# Antibody variants against single-stranded DNA-binding protein

The target is single-stranded DNA-binding protein: MNRIMLLGRLTKDPEIRYTPSGACVAQFTLAVDRPYTKDGSREADFIPCVTWGKTSETIGNYVHKGQRLLVEGRLQIRSYDAKDGSKRWVTEVIVNHAEFIERKEQTSQQPAPQSMESFGQQVPFDEEIPF

The starting antibody Fv, numbered sequentially along each chain: VH: QVQLQQSGPRLVRPSQTLSLTCAISGDSDRPIYIMGSWIRQSPSRGLEWLGRTTYKPGWTNDYAVSVKSRITVNPDTSRNQFTLQLNSVTPEDTALYYCARFELYKGEDDFEFSLYWGQGTLVTVSS VL: QSALTQPASVSGSPGQSITISCTGTSSDVEDLIYVNWYQQHPDKAPKVLLYEVSIRPSGVSSRFSGSKSGNTASLTISGLQAEDQADYHCSSFTSDSSEVFGGGTKLTVL

Structure prediction before any mutation:
């Protein structure tokens, strides 16, 4: 069994891309707080995340820097060759499911997604995005 | 970094199967998305996409409508290659055949990609 | 008739900027969501210049740029050089993920 759940905030806007065959992929980093220390300070872990499909379209179009996201997925460790020729190891979460937790400031123009499945399924990348 | 080496016959008789192989060599970055495609070029039709095999956790295939009944594209990860089979060829299948490979990978700051083409294989279909 | 229409030829003098258009003529090309551009010299395989309308791969000169407006994508070559004389192809994807190519544009450098 390989499963991870994270609740954190995006460190920057997600990167989104469509592949030549039309598949959508998004990547982002979650800042996940560690427990408070006795002196009240708090550090964060920065967790790289990747997701595919409708979930990636919704995240790329609706989720921004600083917004809170609950993700469920699996931990993956992979290697790649960097541009300088060195081999690098990357630990990342492959997101299967995401839920937007951020409370919307009093906007009633468009309903915010209420659950990960609800907002992850509905919005193609290049269509007009509901507010 | 990645090189594509095509192999296969240059002459095929009508009604037989055209089989081509695209061998992949060079460094592996462990891409998160791979597309191995076959494209042919002729003076009368220009560039014509035939089909592909795509890795997006799991392999799927897509084929052009014009050849869908006759074509198979397969990945062969154990030999680091992908193949084209085109059944029941006619002289209309005479063309310069290319393989192409698209890789998408997660770089440090953004997604990165590479797109490679083979040098082409001129295939003549005649008796 | 191709689902993507390109002019058959364009020409320009060294140092000028030129633009090659690629227009979707079928609803199947989904408003040119995805457009790739390729350069092909005689007797050579195509070489990618731009991916996803405007993204330039590593090693491609910044003189090549791309844009889209409506159902027309454009490749712009600035600072035209003699080595830019080639055939240029656009491609896009249909809603069923088929790839389609334009008819190609022959660029002549005067």
């Amino acid at each position: 069994m390989n499963r991870i759940m994270l609740l954190g905030r995006l460190t920057k806007d997600p990167e989104i891309r469509y592949t030549p065959s039309g598949a959508c992929v998004a990547q982002f980093t979650l800042a996940v707080d560690r427990p408070y220390t006795k002196d009240g300070s708090r550090e964060a872990d920065f967790i790289p995340c990747v997701t595919w499909g409708k979930t990636s379209e919704t995240i790329g179009n609706y989720v921004h820097k600083g917004q809170r996201l609950l993700v469920e997925g699996r931990l993956q460790i992979r290697s790649y060759d960097a541009k300088d020729g060195s081999k690098r190891w990357v630990t990342e979460v492959i997101v299967n499911h995401a839920e937007f937790i951020e409370r919307k400031e009093q906007t009633s123009q468009q309903p915010a997604p209420q659950s990960m499945e609800s907002f992850g399924q509905q919005v193609p990348f290049d269509e007009e995005i509901p507010f | 970094q990645v090189q594509l080496q095509q192999s296969g016959p240059r002459l095929v008789r009508p009604s037989q199967t055209l089989s081509l192989t695209c061998a992949i060599s060079g460094d592996s970055d462990r891409p998160i998305y791979i597309m191995g495609s076959w494209i042919r070029q002729s003076p009368s039709r220009g560039l014509e996409w035939l089909g592909r095999t795509t890795y997006k956790p799991g392999w799927t295939n897509d084929y052009a409508v014009s050849v869908k009944s006759r074509i198979t594209v397969n990945p062969d990860t154990s030999r680091n290659q992908f193949t084209l089979q085109l059944n029941s060829v006619t002289p209309e299948d005479t063309a310069l055949y290319y393989c192409a490979r698209f890789e998408l990978y997660k770089g440090e700051d953004d997604f990165e990609f590479s797109l490679y083409w083979g040098q082409g294989t001129l295939v003549t279909v005649s008796s | 008739q191709s689902a993507l229409t390109q002019p058959a030829s364009v020409s320009g003098s060294p140092g000028q900027s030129i633009t090659i258009s690629c227009t979707g003529t079928s609803s199947d090309v989904e408003d040119l969501i995805y457009v790739n551009w390729y350069q092909q010299h005689p007797d050579k395989a195509p070489k990618v210049l731009l991916y996803e309308v405007s993204i330039r791969p590593s090693g491609v000169s910044s003189r090549f740029s791309g844009s889209k407006s409506g159902n027309t994508a454009s490749l712009t070559i600035s600072g035209l050089q003699a080595e830019d004389q080639a055939d240029y192809h656009c491609s896009s994807f249909t809603s069923d993920s088929s790839e389609v190519f334009g008819g190609g544009t022959k660029l002549t450098v005067l």

Every structure and binding outcome here is a computed prediction, not a measurement.

1. The first mutant pairs heavy-chain I32W with light-chain S97T. I32 rests against target W52, and S97 hydrogen-bonds to the backbone of target S21. If these mutations were made, binding would probably be about the same, so the starting sequence remains the working design. W32 adds contacts with target V50 and E92, but T97 loses the hydrogen bond and heavy-chain K106 leaves target V50. Gains and losses may cancel.

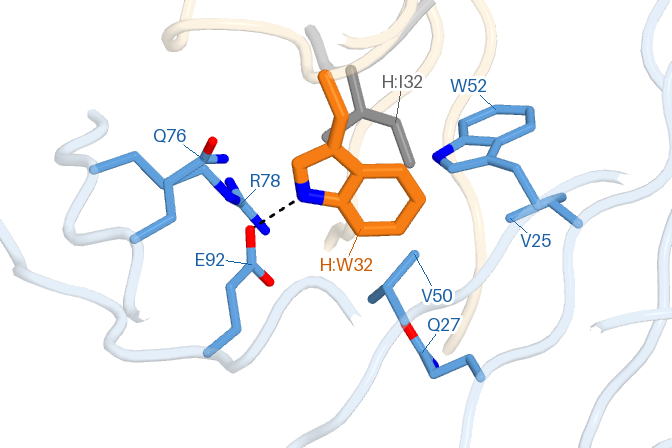
Heavy-chain I32W near target V50, W52 and E92, with the old side chain gray, the new one orange and target residues blue. Throughout, dashed lines are the polar contacts of just the one model drawn; some don't hold up in repeat predictions, and the text doesn't count them.

2. Heavy-chain D29Y changes a residue that grazes target R78 to D81, and light-chain Y34F one that lies against target Y18, T19 and P20. Engineered into the working design, the pair is predicted to preserve binding, and it is not adopted. Neither new side chain can be placed reliably, so contacts offer no explanation.

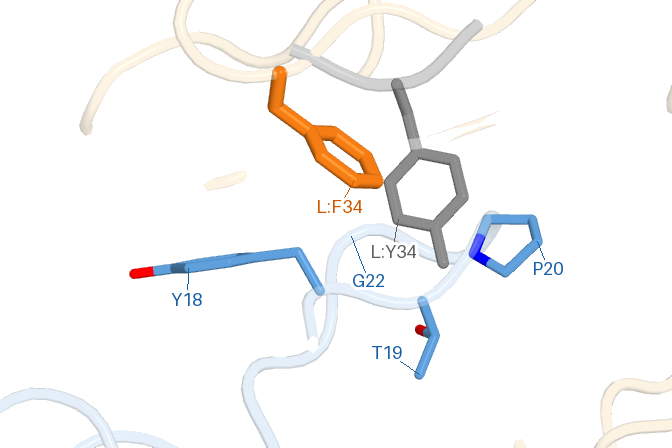
Light-chain Y34F beside target Y18, T19, P20 and G22.

3. Next come heavy-chain Y33F and R52Y. Y33 hydrogen-bonds to target T19 and S21 and touches target W52, while R52 brushes target S21. The pair seems to diminish predicted affinity and is dropped. Losing the Y33 hydroxyl could matter, but the mutant's geometry is uncertain.

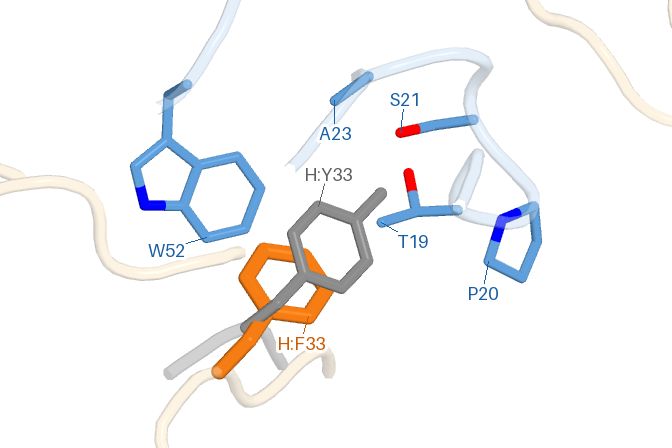
Heavy-chain Y33F laid onto the earlier pose, near target T19, S21 and W52.

4. Heavy-chain K56R and P57S alter neighbors in CDR-H2. K56 leans on target W52, and P57 has no lasting contact. If both were made, binding would probably improve, and this mutant becomes the working design. In a shifted pose, R56 hydrogen-bonds to target T51 and the backbone of W52 and V95, and touches target N96. S57 stays clear, and heavy-chain Y33 loses its hydrogen bonds. Arginine's branched tip can donate to several acceptors, which plausibly helps, though removing proline may also relax the loop.

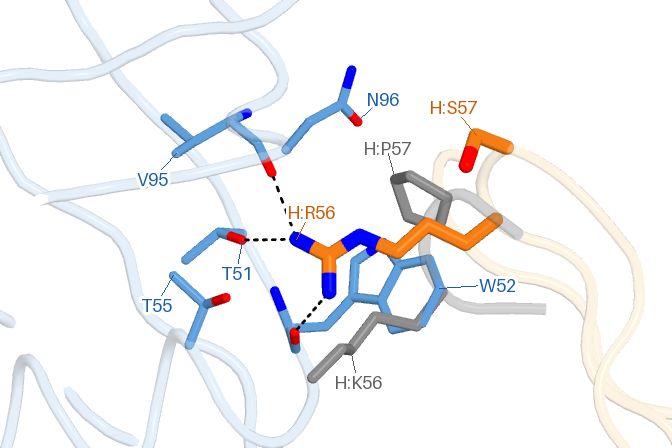
Heavy-chain K56R and P57S near target T51, W52, V95 and N96, with the old binder laid onto the new pose.

5. This mutant combines heavy-chain R30K and I32T with light-chain Y34L. R30 has no steady partner, I32 skims target V50, W52, Q76 and I94, and Y34 contacts target Y18 and G22. Together the mutations are predicted to loosen binding, and they are set aside. Without a dependable structure, the cause stays open.

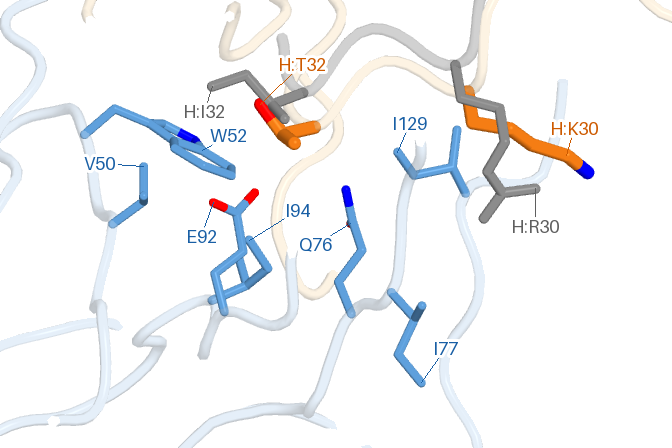
Heavy-chain I32T and R30K near target V50, W52, Q76 and I94.

6. Heavy-chain K106W and D109Q lie in CDR-H3. K106 hydrogen-bonds to target Q27 and, through its backbone, to target R78, whose positive charge sits close to its own. D109 grazes target Q27. The pair seems to enhance predicted affinity greatly and is carried forward. The pose shifts, with W106 lying across target V50, Q76, R78 and I94. Q109 touches target Y80, and its backbone bonds to target R78. Burying a broad ring and easing charge repulsion may both contribute, but neither mutation is tested alone.

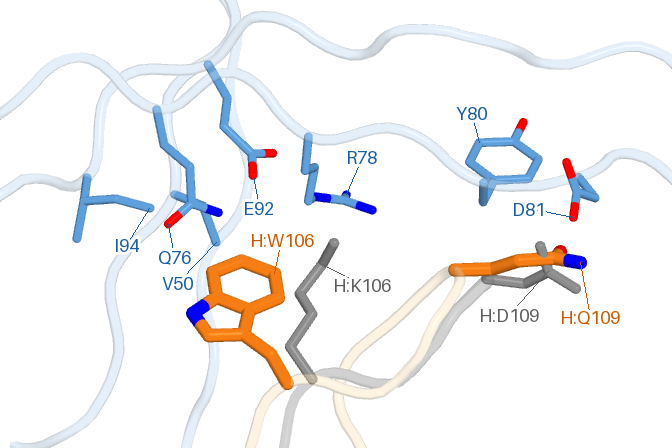
Heavy-chain K106W and D109Q near target V50, R78, Y80 and I94, with the old binder laid onto the new pose.

7. Heavy-chain Y33E and F102T accompany light-chain Y34H. On the target, Y33 touches A23, W52 and G53, F102 touches T19, S21 and A23, and Y34 touches Y18. If these changes were made, binding would probably be severely compromised, so the working design stands. The new contacts are uncertain, but smaller, more polar residues likely cover these surfaces less well.

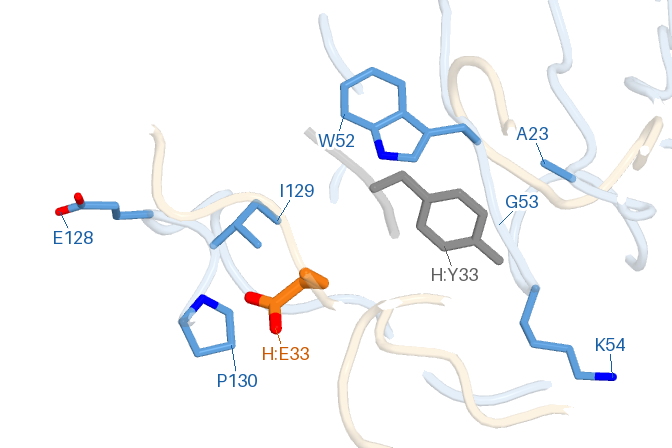
Heavy-chain Y33E laid onto the earlier pose, near target A23, W52 and G53.

8. Heavy-chain W106K removes the ring spanning target V50, Q76, R78 and I94, while light-chain Y34L replaces the ring beside target Y18. Built into the working design, they loosen predicted binding sharply and are not kept. In a shifted pose, K106 meets target Q27, R78 and E92, and L34 touches target Y18 and G22. Lysine apparently cannot make up for the tryptophan's packing in this version of the loop.

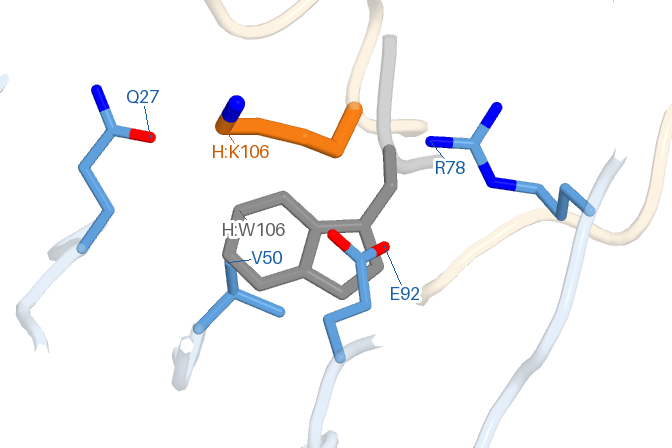
Heavy-chain W106K near target Q27, V50, R78 and E92, with the old binder laid onto the new pose.

9. Now consider heavy-chain Y55H and Q109M. Y55 sits against target I129 and P130, and Q109 engages target R78 and Y80. The pair seems to leave predicted affinity intact, and the working design is unchanged. H55 makes no stable contact, while M109 keeps target Y80 but loses the backbone hydrogen bond. The lost interactions appear dispensable here.

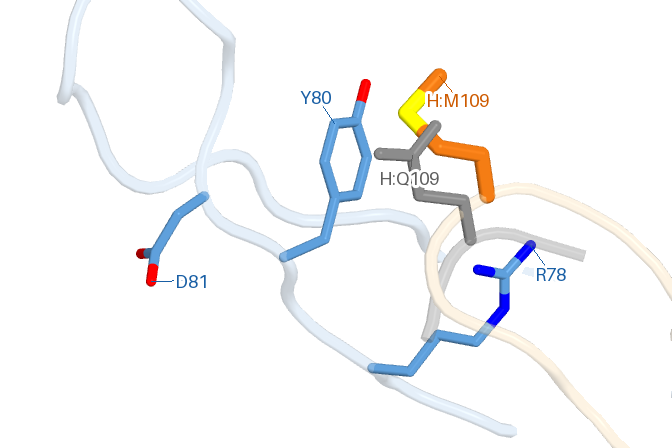
Heavy-chain Q109M beside target R78, Y80 and D81.

10. Heavy-chain Y55V and light-chain Y34W replace the tyrosines touching target I129 and P130, and target Y18, respectively. If both were made, binding would probably be much weaker, so neither is retained. V55 only brushes target I129, W34 moves onto target T19 and P20, and the pose shifts. Since mutant 9 tolerates losing the Y55 contacts, the bulky tryptophan is a reasonable suspect, though valine may also contribute.

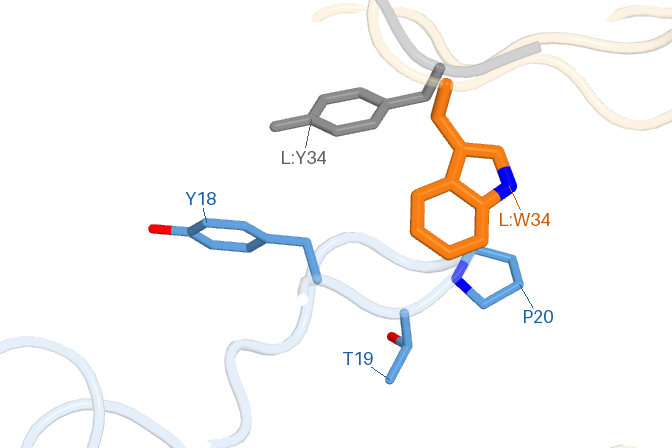
Light-chain Y34W near target Y18, T19 and P20, with the old binder laid onto the new pose.

11. Heavy-chain W106K and G107T come with light-chain Y34L. W106 covers target V50, Q76, R78 and I94, G107 has no steady contact, and Y34 touches target Y18. Engineered into the working design, the trio tightens predicted binding and is carried forward. T107 settles against target Y80, and L34 keeps target Y18. K106 hydrogen-bonds to target Q27 and forms a salt bridge with target E92. As the pose shifts, heavy-chain D29 gains a salt bridge to target R78, and the heavy-chain R30 backbone bonds to target Q76. Only G107T separates this mutant from mutant 8, so threonine makes the difference in this background, perhaps by steadying a loop that glycine leaves flexible.

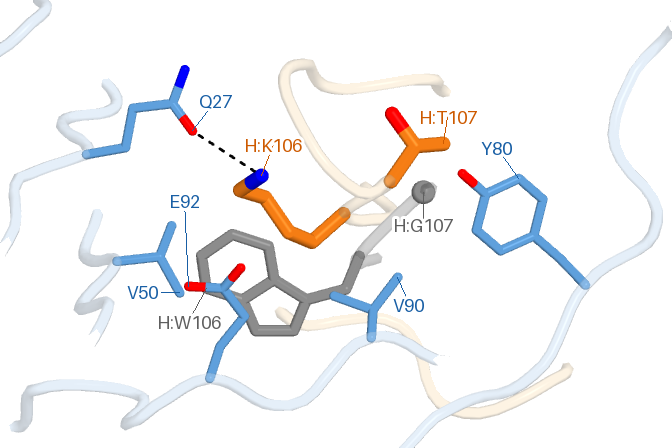
Heavy-chain W106K and G107T near target Q27, Y80 and E92, with the old binder laid onto the new pose.

12. Heavy-chain T107Y and F111W enlarge two side chains. T107 touches target Y80, and F111 covers target V25, Q27 and V50. The pair seems to diminish predicted affinity greatly and is dropped. Y107 still meets target Y80, while W111 trades target V50 for R17. The added bulk probably displaces the binder, since heavy-chain D29 and R30 lose their bonds to target R78 and Q76.

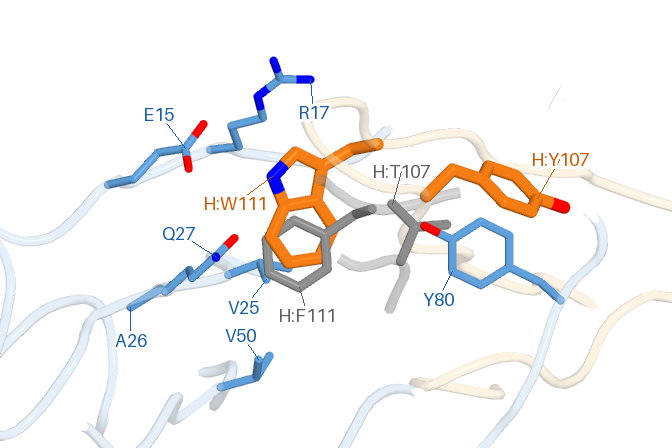
Heavy-chain F111W and T107Y near target R17, V25, Q27, V50 and Y80.

13. This mutant carries heavy-chain D29I, Q109N and D110G. D29 and D110 form salt bridges with target R78 and R17, respectively, and the Q109 backbone bonds to target Q27. With these mutations, binding would probably suffer badly, so the working design stays. I29 and G110 hold no steady contacts, and N109 merely grazes target K83. Removing the acidic partners of both arginines is the likely cost.

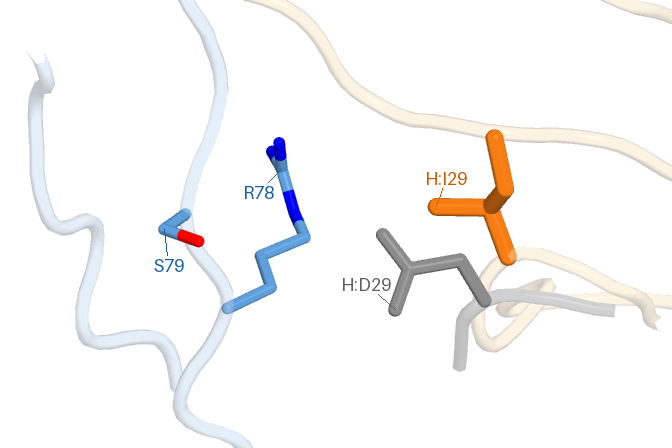
Heavy-chain D29I beside target R78 and S79.

14. Take heavy-chain I32E, T107S and D110I. On the target, I32 lies against V50 and I94, T107 touches Y80, and D110 pairs with R17. Introduced together, they are expected to loosen binding greatly and are not adopted. The pose shifts, leaving E32 skimming target Q76, the S107 backbone bonded to target R78, and I110 against target Q27. A charge probably suits the nonpolar patch poorly, and the heavy-chain D29 and D110 salt bridges both disappear.

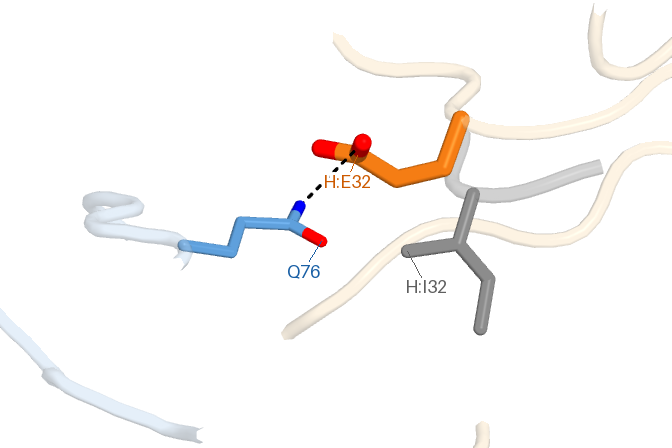
Heavy-chain I32E near target Q76, with the old binder laid onto the new pose.

15. Heavy-chain D29I is paired with heavy-chain R56K. D29 binds target R78, while R56 hydrogen-bonds to target T51, T55 and the W52 backbone, and touches target N96. The pair seems to reduce predicted affinity sharply and is not kept. I29 disengages, and K56 retains target T51 and W52 but loses T55 and N96. The missing salt bridge and lysine's smaller bonding network may both matter.

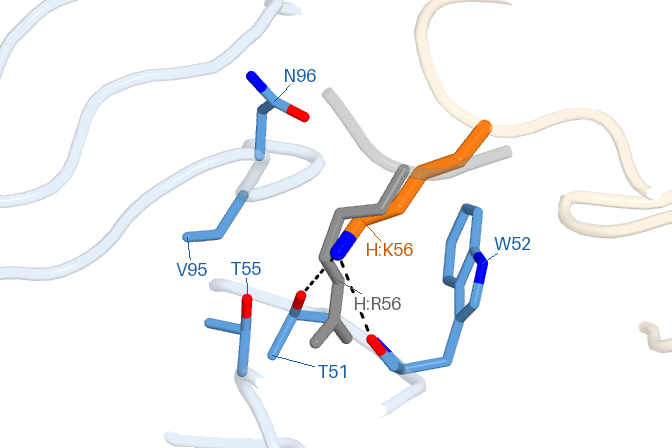
Heavy-chain R56K near target T51, W52, T55 and N96.

The best design overall is mutant 11, predicted to bind far better than the start. It carries heavy-chain K56R, P57S, G107T and D109Q, plus light-chain Y34L: VH: QVQLQQSGPRLVRPSQTLSLTCAISGDSDRPIYIMGSWIRQSPSRGLEWLGRTTYRSGWTNDYAVSVKSRITVNPDTSRNQFTLQLNSVTPEDTALYYCARFELYKTEQDFEFSLYWGQGTLVTVSS VL: QSALTQPASVSGSPGQSITISCTGTSSDVEDLILVNWYQQHPDKAPKVLLYEVSIRPSGVSSRFSGSKSGNTASLTISGLQAEDQADYHCSSFTSDSSEVFGGGTKLTVL

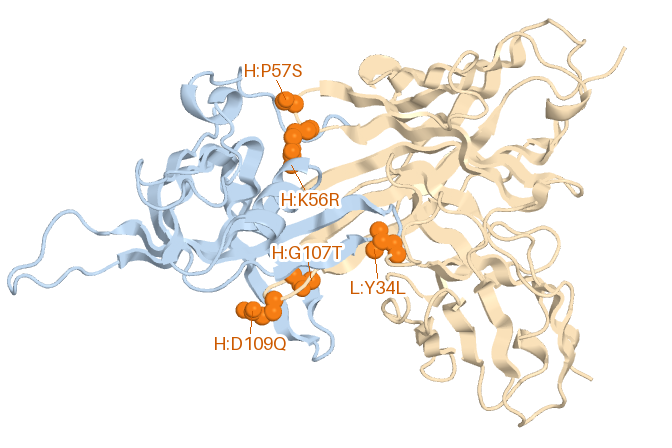
The final complex, with the target pale blue, the binder pale orange and side chains that differ from the start as orange spheres.

For this target, the predictions favor matched charges on the heavy chain: aspartates at 29 and 110 facing target R78 and R17, and lysine at 106 facing target E92. That lysine fares best with a compact threonine at 107 against target Y80; with glycine there, designs bearing tryptophan at 106 do better. Heavy-chain 56 favors arginine, with its hydrogen bonds around target T51, W52 and T55.

The predictions also favor nonpolar cover from heavy-chain I32, Y33, F102 and F111, over target T19 to V25, V50, W52 and I94. Light-chain 34 accepts leucine or tyrosine beside target Y18, and heavy-chain 55 and 109 allow some variation. Although the mutations come in groups, the results argue against removing the acidic anchors, making the nonpolar contacts polar or charged, and adding larger rings at heavy-chain 107 and 111 or light-chain 34.